User: A binder for this site has to cover greasy side chains spread over helices and loops, while accommodating the charged groups and exposed backbone among them. The target is an antitoxin from unclassified Bacteroidota, possibly just one domain of it.

Target: MRSINLTQASKAIEKIIYETSVYHEPIQIKGKNGINGILISEDDWRAISETLYLLSIPGMRESINKGLNTPIDKTSNKLNW

Starting minibinder, 67 residues: GRRRRRARIIRIRDPKNPGRYYKSFEIRRDDDDDEARYVPLRSAPAAPPAPDGDEAEATVDLDLLLQ

Computed backbone of the complex, before any changes:
């Protein structure tokens, strides 16, 4: 994860927002007195939030992992309720 | 790669239980952009906010989920 200091971040805020959005890689902003921040794109924040929600559901991680490992010819293009 | 792997989850309203969503897992290959594939997920409560229509889409972070 790349780090920049607060002065550099302030000067280039629009550029680093763009970079986090395009590369999906958070940037650490080093502040005063050891107080640091993390800049993350809105899309990546929402993806992390959705992932944490799914992980809170018992058995859901295993279900998704099973789906990822299912050969395409064993999947369906129609949902079964 | 330093790029985070992501996948799409489609939330589909269960017509038999309208207050409850089925979250469908969709895996798209780069050359299969017109075809959705489904593996049924465990049932989950309706997530706020409620989407319009019978289908909603979300992105998950595979690097986080599969750690």
């Amino acid at each position: 994860m790349r780090s920049i200091n607060l002065t550099q971040a302030s000067k280039a805020i629009e550029k680093i927002i763009y970079e986090t959005s395009v590369y999906h890689e958070p940037i650490q902003i080093k502040g005063k007195n050891g107080i640091n921040g993390i800049l993350i794109s809105e899309d990546d924040w929402r993806a992390i939030s959705e992932t944490l929600y799914l992980l809170s559901i018992p058995g859901m991680r295993e279900s998704i992992n099973k789906g990822l490992n299912t050969p395409i010819d064993k999947t369906s293009n129609k949902l079964n309720w | 790669g330093r790029r985070r792997r992501r996948a799409r989850i489609i939330r589909i309203r269960d017509p038999k239980n309208p207050g409850r969503y089925y979250k469908s897992f969709e895996i798209r290959r780069d050359d299969d952009d017109d075809e959705a594939r489904y593996v049924p997920l465990r049932s989950a409560p309706a997530a706020p906010p409620a989407p319009d229509g019978d289908e909603a889409e979300a992105t998950v972070d595979l690097d986080l989920l599969l750690q």

How should I read the comparisons?

Expert: The structures and outcomes are all computed, not measured, and may be mistaken. Each variant is made from the running best and compared with it. Mutations are always in the binder.

User: What does Lys23Glu/Phe25Val do?

Expert: Both positions lie in strand 2, with unknown contacts because the starting design has no reliable placement on the target. The variant ranks lower. Its placement is also uncertain, so contacts cannot explain why.

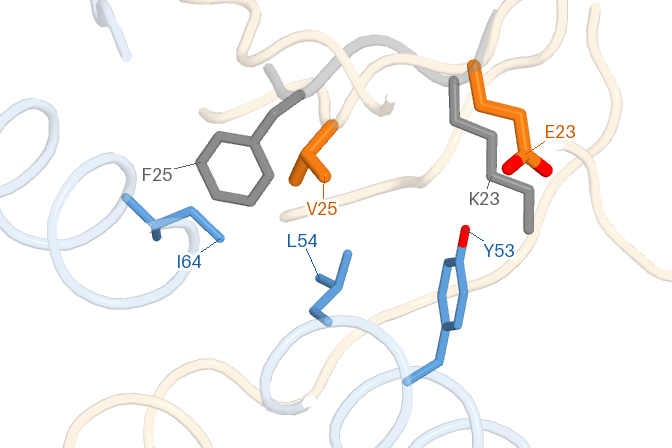
Lys23Glu/Phe25Val near target Tyr53, Leu54 and Ile64, with the old binder overlaid on the new pose, old side chains gray, new ones orange and target residues blue. The close-ups each come from a single predicted structure, whose polar contacts are dashed; the description keeps to bonds found in a majority of the models.

User: And Asp14Glu/Asp61Phe?

Expert: These aspartates, in a loop and strand 4, have no assignable partners. The pair is computed to be unfavorable, again without a dependable structure to interpret.

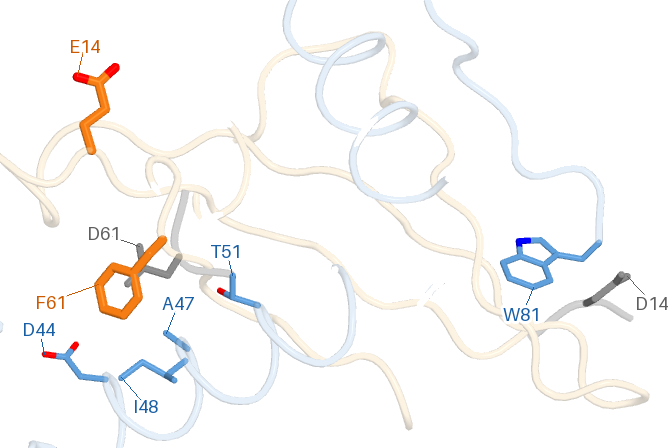
Asp14Glu/Asp61Phe with target Asp44, Ala47, Ile48, Thr51 and Trp81.

User: What about Arg29Glu/Leu64Val/Gln67Gly?

Expert: Leu64 is in the binder's helix and the others are in loops, all with unknown contacts. This is a predicted loss with no clear binding mode, so the starting design remains the running best.

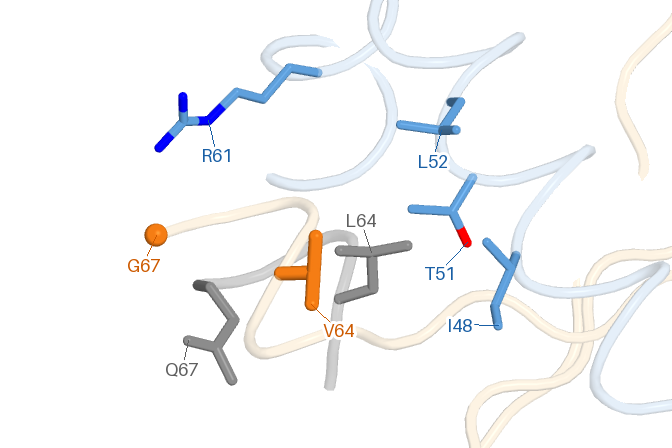
Leu64Val/Gln67Gly with target Ile48, Thr51, Leu52 and Arg61.

User: How does Ile10Arg/Ile12Arg/Arg42Met fare?

Expert: It replaces two strand 1 isoleucines and a loop arginine, none with known partners. It ranks higher and becomes the running best. A defined interface now appears: Arg10 lies against target Leu79, and Arg12 against Leu79 and Trp81. Met42 covers target Gly59, Met60 and Ser63, and its backbone hydrogen-bonds to Ser63. Arginine's long chain can plausibly cover exposed hydrophobic groups while keeping its charge in water, and methionine may suit the uncharged patch, but their contributions are not separated.

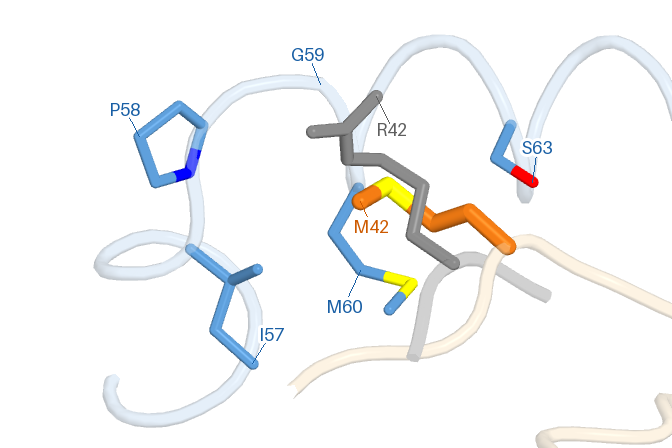
Arg42Met with target Ile57, Pro58, Gly59, Met60 and Ser63.

User: What happens with Arg4Gln/Arg12Ile/Tyr38Trp?

Expert: Loop residue Arg4 grazes target His24, and Arg12 meets target Leu79 and Trp81. Tyr38, in strand 3, pairs backbones with target Ser76 and rests on Asn77, Lys78 and Leu79. The result is a large predicted loss. The binder no longer docks convincingly, perhaps because tryptophan crowds the pairing or isoleucine lacks arginine's reach.

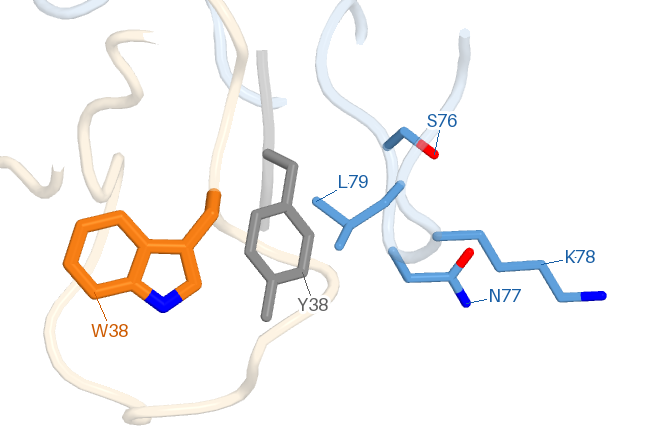
Tyr38Trp overlaid on the earlier pose, with target Ser76, Asn77, Lys78 and Leu79.

User: And Lys23Gln/Val60Ile?

Expert: Lys23 touches target Tyr53, while Val60, in strand 4, touches target Glu50 and Leu54. The pair is predicted to strengthen binding and is carried forward. Gln23 makes only glancing contacts, but Ile60 keeps valine's partners and also reaches target Ile64. Binder Leu64 picks up target Ile48 and Leu52. Fuller hydrophobic packing is a likely reason.

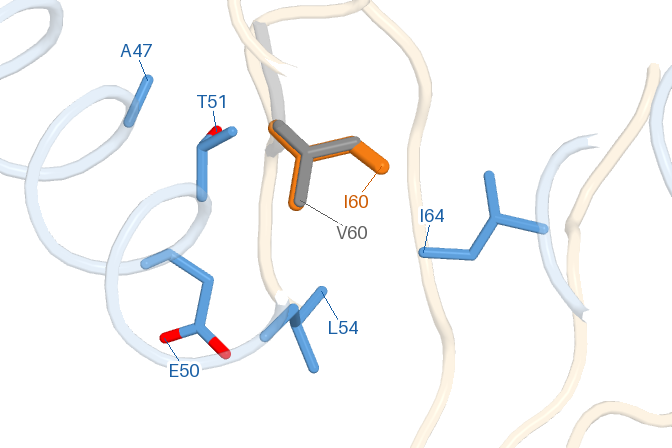
Val60Ile with target Ala47, Glu50, Thr51, Leu54 and Ile64.

User: What does Arg29Lys/Thr59Leu/Asp61Glu do?

Expert: Arg29 contacts target Ile72. In strand 4, Thr59 sits on target Ala47, and the Asp61 backbone hydrogen-bonds to target Thr51. This variant ranks far lower. Lys29 and Glu61 hold no lasting contacts, and Leu59 only brushes Ala47. The longer strand 4 side chains may fit poorly against the target helix, even though every charge is preserved.

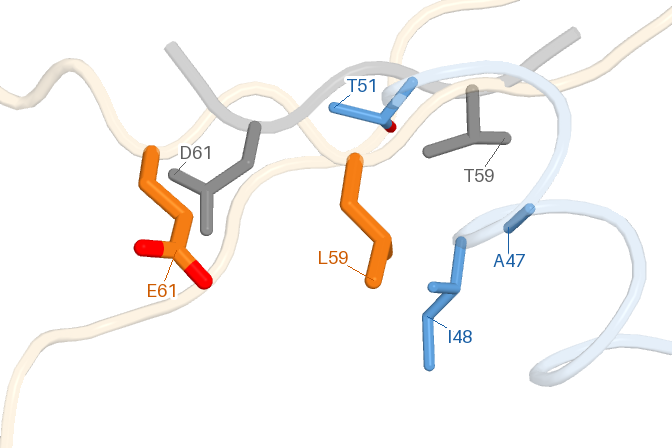
Thr59Leu/Asp61Glu with target Ala47, Ile48 and Thr51, the old binder overlaid on the new pose.

User: How about Phe25Val/Tyr38Ile/Thr59Asp?

Expert: Phe25 covers target Ile64, Gly67 and Leu68, Tyr38 follows target Ser76 through Leu79, and Thr59 meets target Ala47. This is a much poorer predicted binder. Ile38 retains tyrosine's contacts, but Val25 loses touch, Asp59 only skims the surface, and binder Arg37 loses its hydrogen bonds to target Thr75. Valine may be too short, and aspartate may be unwelcome near target Glu50.

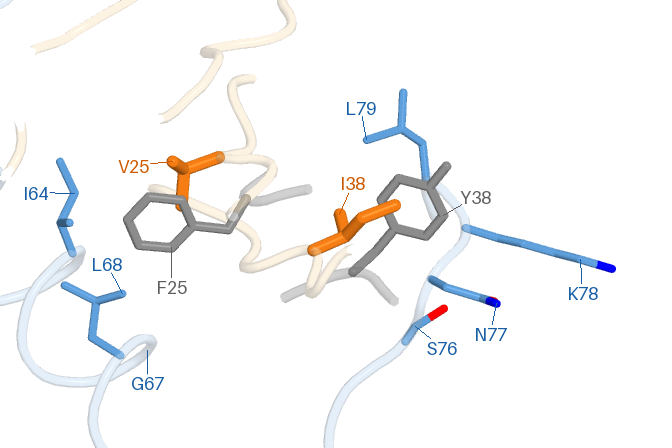
Phe25Val/Tyr38Ile with target Ile64, Gly67, Leu68 and Ser76 through Leu79.

User: And Tyr22Leu/Ser24Ala?

Expert: Both strand 2 residues lean on target Trp81. The ranking is essentially unchanged, and the running best stays. Leu22 and Ala24 still meet Trp81, suggesting that this contact needs neither hydroxyl group.

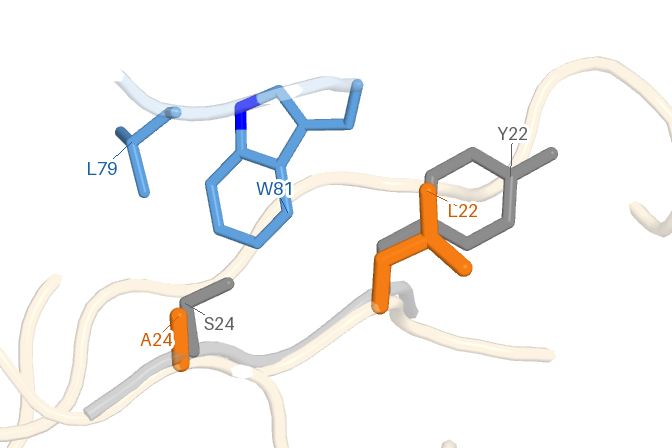
Tyr22Leu/Ser24Ala with target Leu79 and Trp81.

User: What comes of Arg2Pro/Phe25Ile?

Expert: Loop residue Arg2 grazes target Glu25, and Phe25 covers target Ile64, Gly67 and Leu68. The pair gives a predicted gain and is kept. Pro2 has no stable partner, Ile25 holds Gly67 and Leu68, and binder Val39 gains contact with Gly67. Isoleucine may preserve reach that valine lacks while letting neighbors settle closer than phenylalanine does, though proline could also contribute.

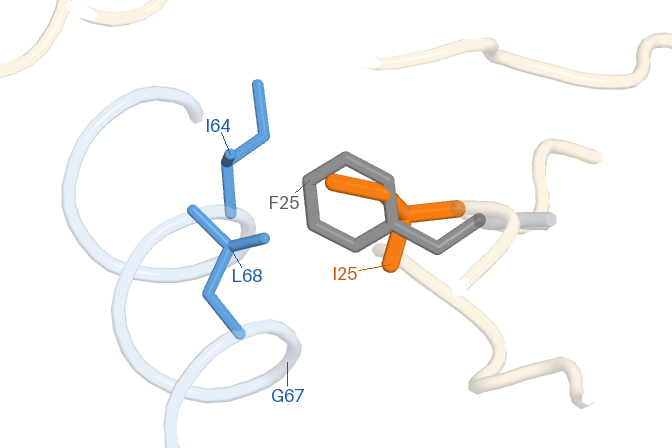
Phe25Ile with target Ile64, Gly67 and Leu68.

User: What about Arg37Ile/Val39Tyr?

Expert: Both are in strand 3. Arg37 lies along target Ile72, Thr75, Ser76 and Asn77, hydrogen-bonding to the Ile72 and Thr75 backbones and the Thr75 side chain. Val39 touches target Gly67, Thr70 and Thr75. The change is predicted to weaken binding. Ile37 keeps only its packing against Ile72, and Tyr39 loses Thr75. Isoleucine's side chain cannot donate hydrogen bonds, which probably accounts for part of the loss.

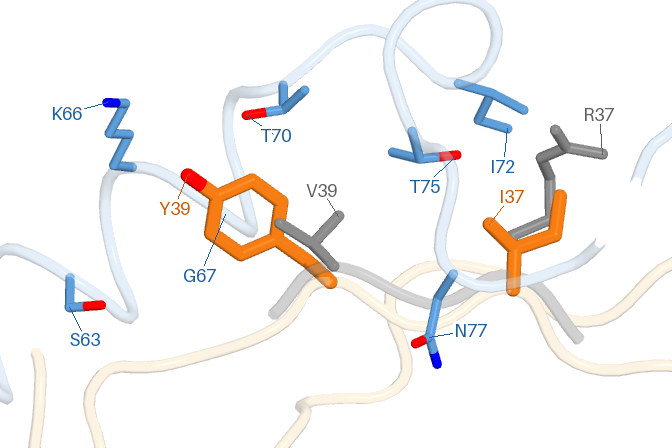
Arg37Ile/Val39Tyr with target Gly67, Thr70, Ile72, Thr75 and Asn77.

User: And Arg10Met/Tyr22Leu?

Expert: Arg10 rests on target Leu79 and Trp81, and Tyr22 on Trp81. The variant ranks about level and is not adopted. Both replacements keep those contacts, so position 10 seems to offer packing more than charge.

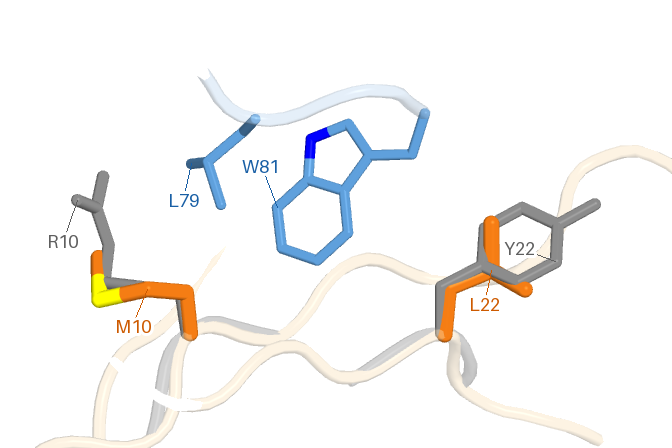
Arg10Met/Tyr22Leu with target Leu79 and Trp81.

User: How does Arg4Lys/Arg37Gln/Val39Ala/Leu65Phe compare?

Expert: Arg4 brushes target His24, while Arg37 and Val39 hold the region around target Thr75. Leu65, in the binder's helix, nestles against target Thr51, Arg61 and Ile64, with a backbone hydrogen bond to Arg61. The set is computed to be strongly unfavorable, and no trustworthy placement remains. Shortening the strand 3 side chains or forcing a ring into leucine's space could each be responsible.

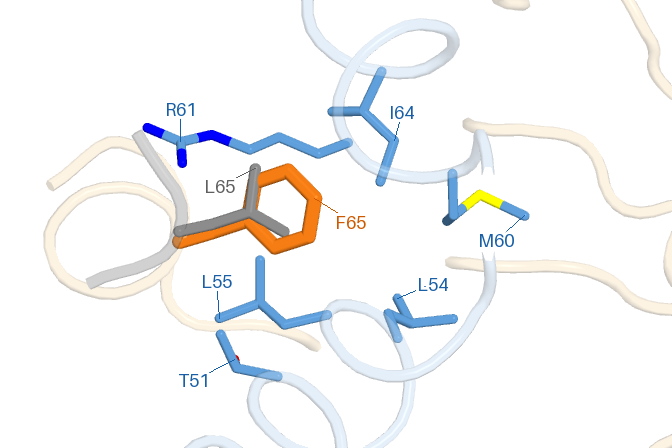
Leu65Phe with target Thr51, Leu54, Leu55, Met60, Arg61 and Ile64.

User: What does Arg37Glu/Leu62Val do?

Expert: Arg37 hydrogen-bonds to target Ile72 and Thr75, and helix residue Leu62 touches target Leu68. The predicted loss is large, and the docking becomes uncertain. Glutamate cannot donate to backbone carbonyls as arginine can, a plausible cause, although valine also has less reach and suits helices less well than leucine.

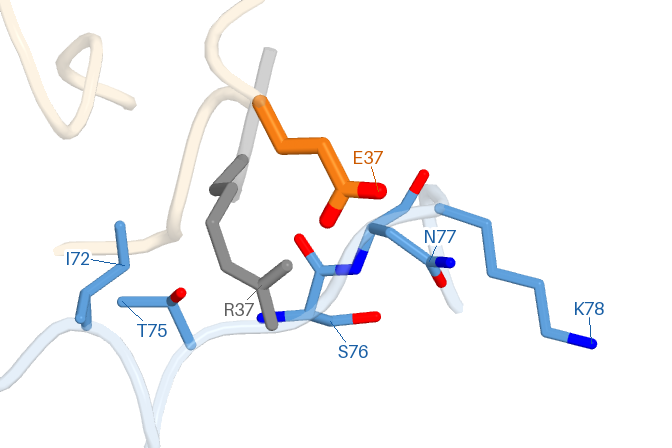
Arg37Glu overlaid on the earlier pose, with target Ile72 and Thr75 through Lys78.

User: And Arg10Val/Ala47Pro/Ile60Val?

Expert: Arg10 meets target Leu79 and Trp81, binder loop residue Ala47 meets target Tyr53, and Ile60 meets target Glu50 and Ile64. The combination is computed to be neutral, leaving the running best in place. Val10 and Pro47 keep their partners, while Val60 makes only faint contacts. A new hydrogen bond from the binder's Ala46 backbone to Tyr53 may offset that looser packing.

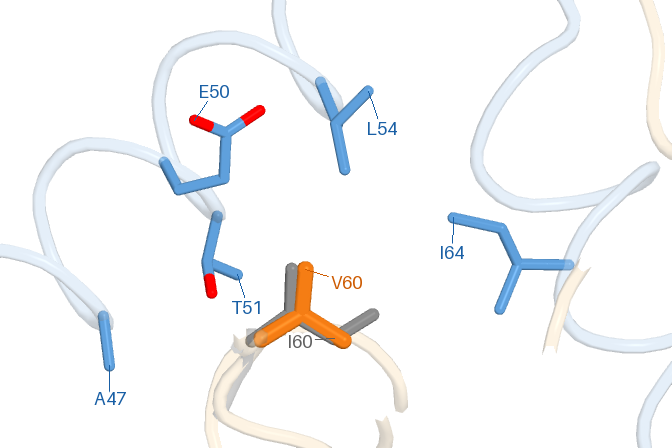
Ile60Val with target Ala47, Glu50, Thr51, Leu54 and Ile64.

User: What happens with Arg10Ala/Tyr22Phe/Leu41His?

Expert: Arg10 and Tyr22 sit at the target's Leu79 and Trp81 patch, and loop residue Leu41 presses on target Ile64. The variant ranks much lower. Ala10 and Phe22 preserve their contacts, but His41 leaves Ile64 for Trp81, and binder Arg37 loses its hydrogen bond to target Ile72. Putting a polar ring at a hydrophobic contact is the likeliest cause, though it is not tested alone.

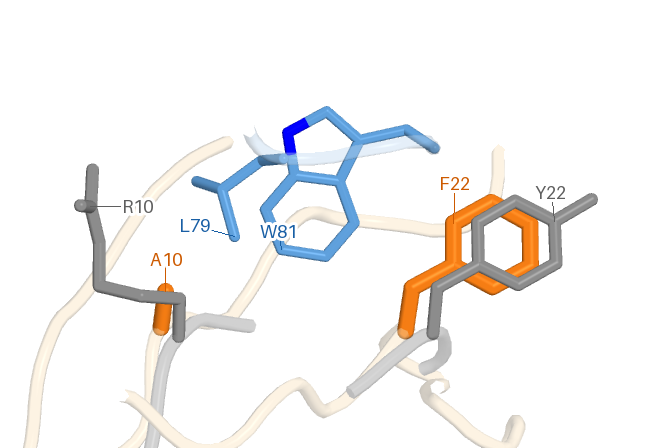
Arg10Ala/Tyr22Phe with target Leu79 and Trp81.

User: How about Tyr22Leu/Ala50Leu/Ala58Pro/Asp61Asn?

Expert: Tyr22 touches target Trp81. Of the loop alanines, Ala50 has no regular partner and Ala58 touches target Glu50. The Asp61 backbone bonds to target Thr51. This is a better predicted binder and becomes the running best. Those contacts stay the same, while binder Arg5 gains a salt bridge to target Glu25, and binder Arg6 and Thr59 meet target His24 and Ala47, respectively. Removing a negative charge near an acidic helix may help, as may stiffening a loop with proline, but the contacts do not single out a cause.

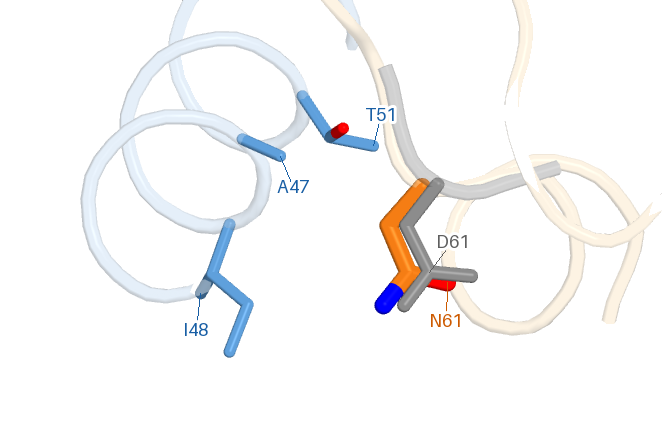
Asp61Asn with target Ala47, Ile48 and Thr51.

User: And Arg37Asn/Ser43Pro/Ala46Pro?

Expert: Arg37 holds target Ile72, Thr75 and Ser76. In the binder's loop, Ser43 skims target Met60 and Ala46 has no consistent contact. The variant is predicted to weaken binding greatly. The Pro46 backbone gains a hydrogen bond to target Tyr53, but Asn37 and Pro43 make no lasting contact. Asparagine is probably too short to replace arginine's hydrogen bonds.

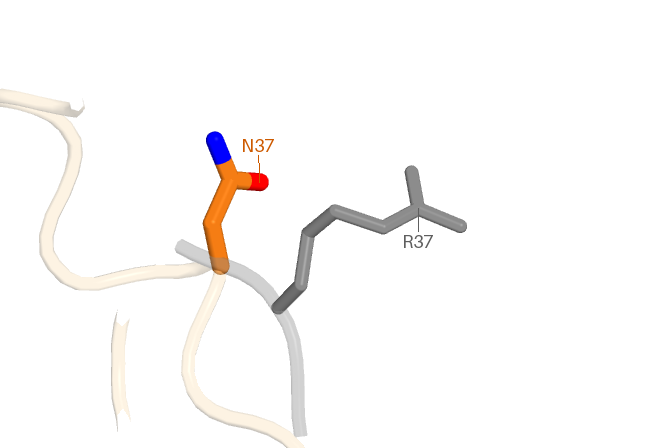
Arg37Asn, with the old binder overlaid on the new pose and no target residue near enough to draw.

User: Which design is best overall?

Expert: The one produced by Tyr22Leu/Ala50Leu/Ala58Pro/Asp61Asn, which also carries Ile10Arg/Ile12Arg/Arg42Met, Lys23Gln/Val60Ile and Arg2Pro/Phe25Ile. It ranks far higher than the start, and its interface is predicted with confidence.

Final sequence: GPRRRRARIRRRRDPKNPGRYLQSIEIRRDDDDDEARYVPLMSAPAAPPLPDGDEAEPTINLDLLLQ

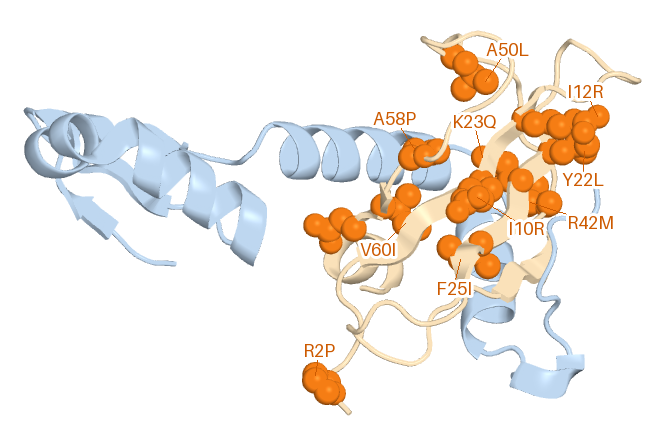
The final complex, with the target pale blue, the binder pale orange and side chains that differ from the start as orange spheres.

User: So what does this target want from a binder?

Expert: Mutations come in groups here, so preferences at single positions are inferences. The predictions most consistently favor arginine at binder position 37, a long hydrogen-bond donor that reaches the target backbone at Ile72 and Thr75. Every variant with isoleucine, glutamine, glutamate or asparagine there ranks lower. Beside it, binder Tyr38 pairs backbones with target Ser76, and a compact Val39 fits against target Gly67 and Thr70.

On the target's helices, the predictions favor medium-sized hydrophobic side chains: binder Ile25 and Leu62 against target Leu68, binder Leu41, Ile60 and Leu65 around target Ile64, binder Leu64 on target Ile48 and Leu52, and binder Met42 on target Met60. Near the acidic helix bearing target Glu50, they favor uncharged Thr59 and Asn61 in the binder.

The target's Leu79 and Trp81 patch looks more tolerant. It accepts arginine, methionine or valine at binder position 10 and tyrosine or leucine at 22, with Arg12 best retained. Besides replacing Arg37, the changes to avoid, on these predictions, are shrinking binder position 25 to valine, putting histidine at 41, placing leucine or aspartate at 59, and adding bulk at 38, 39 or 65.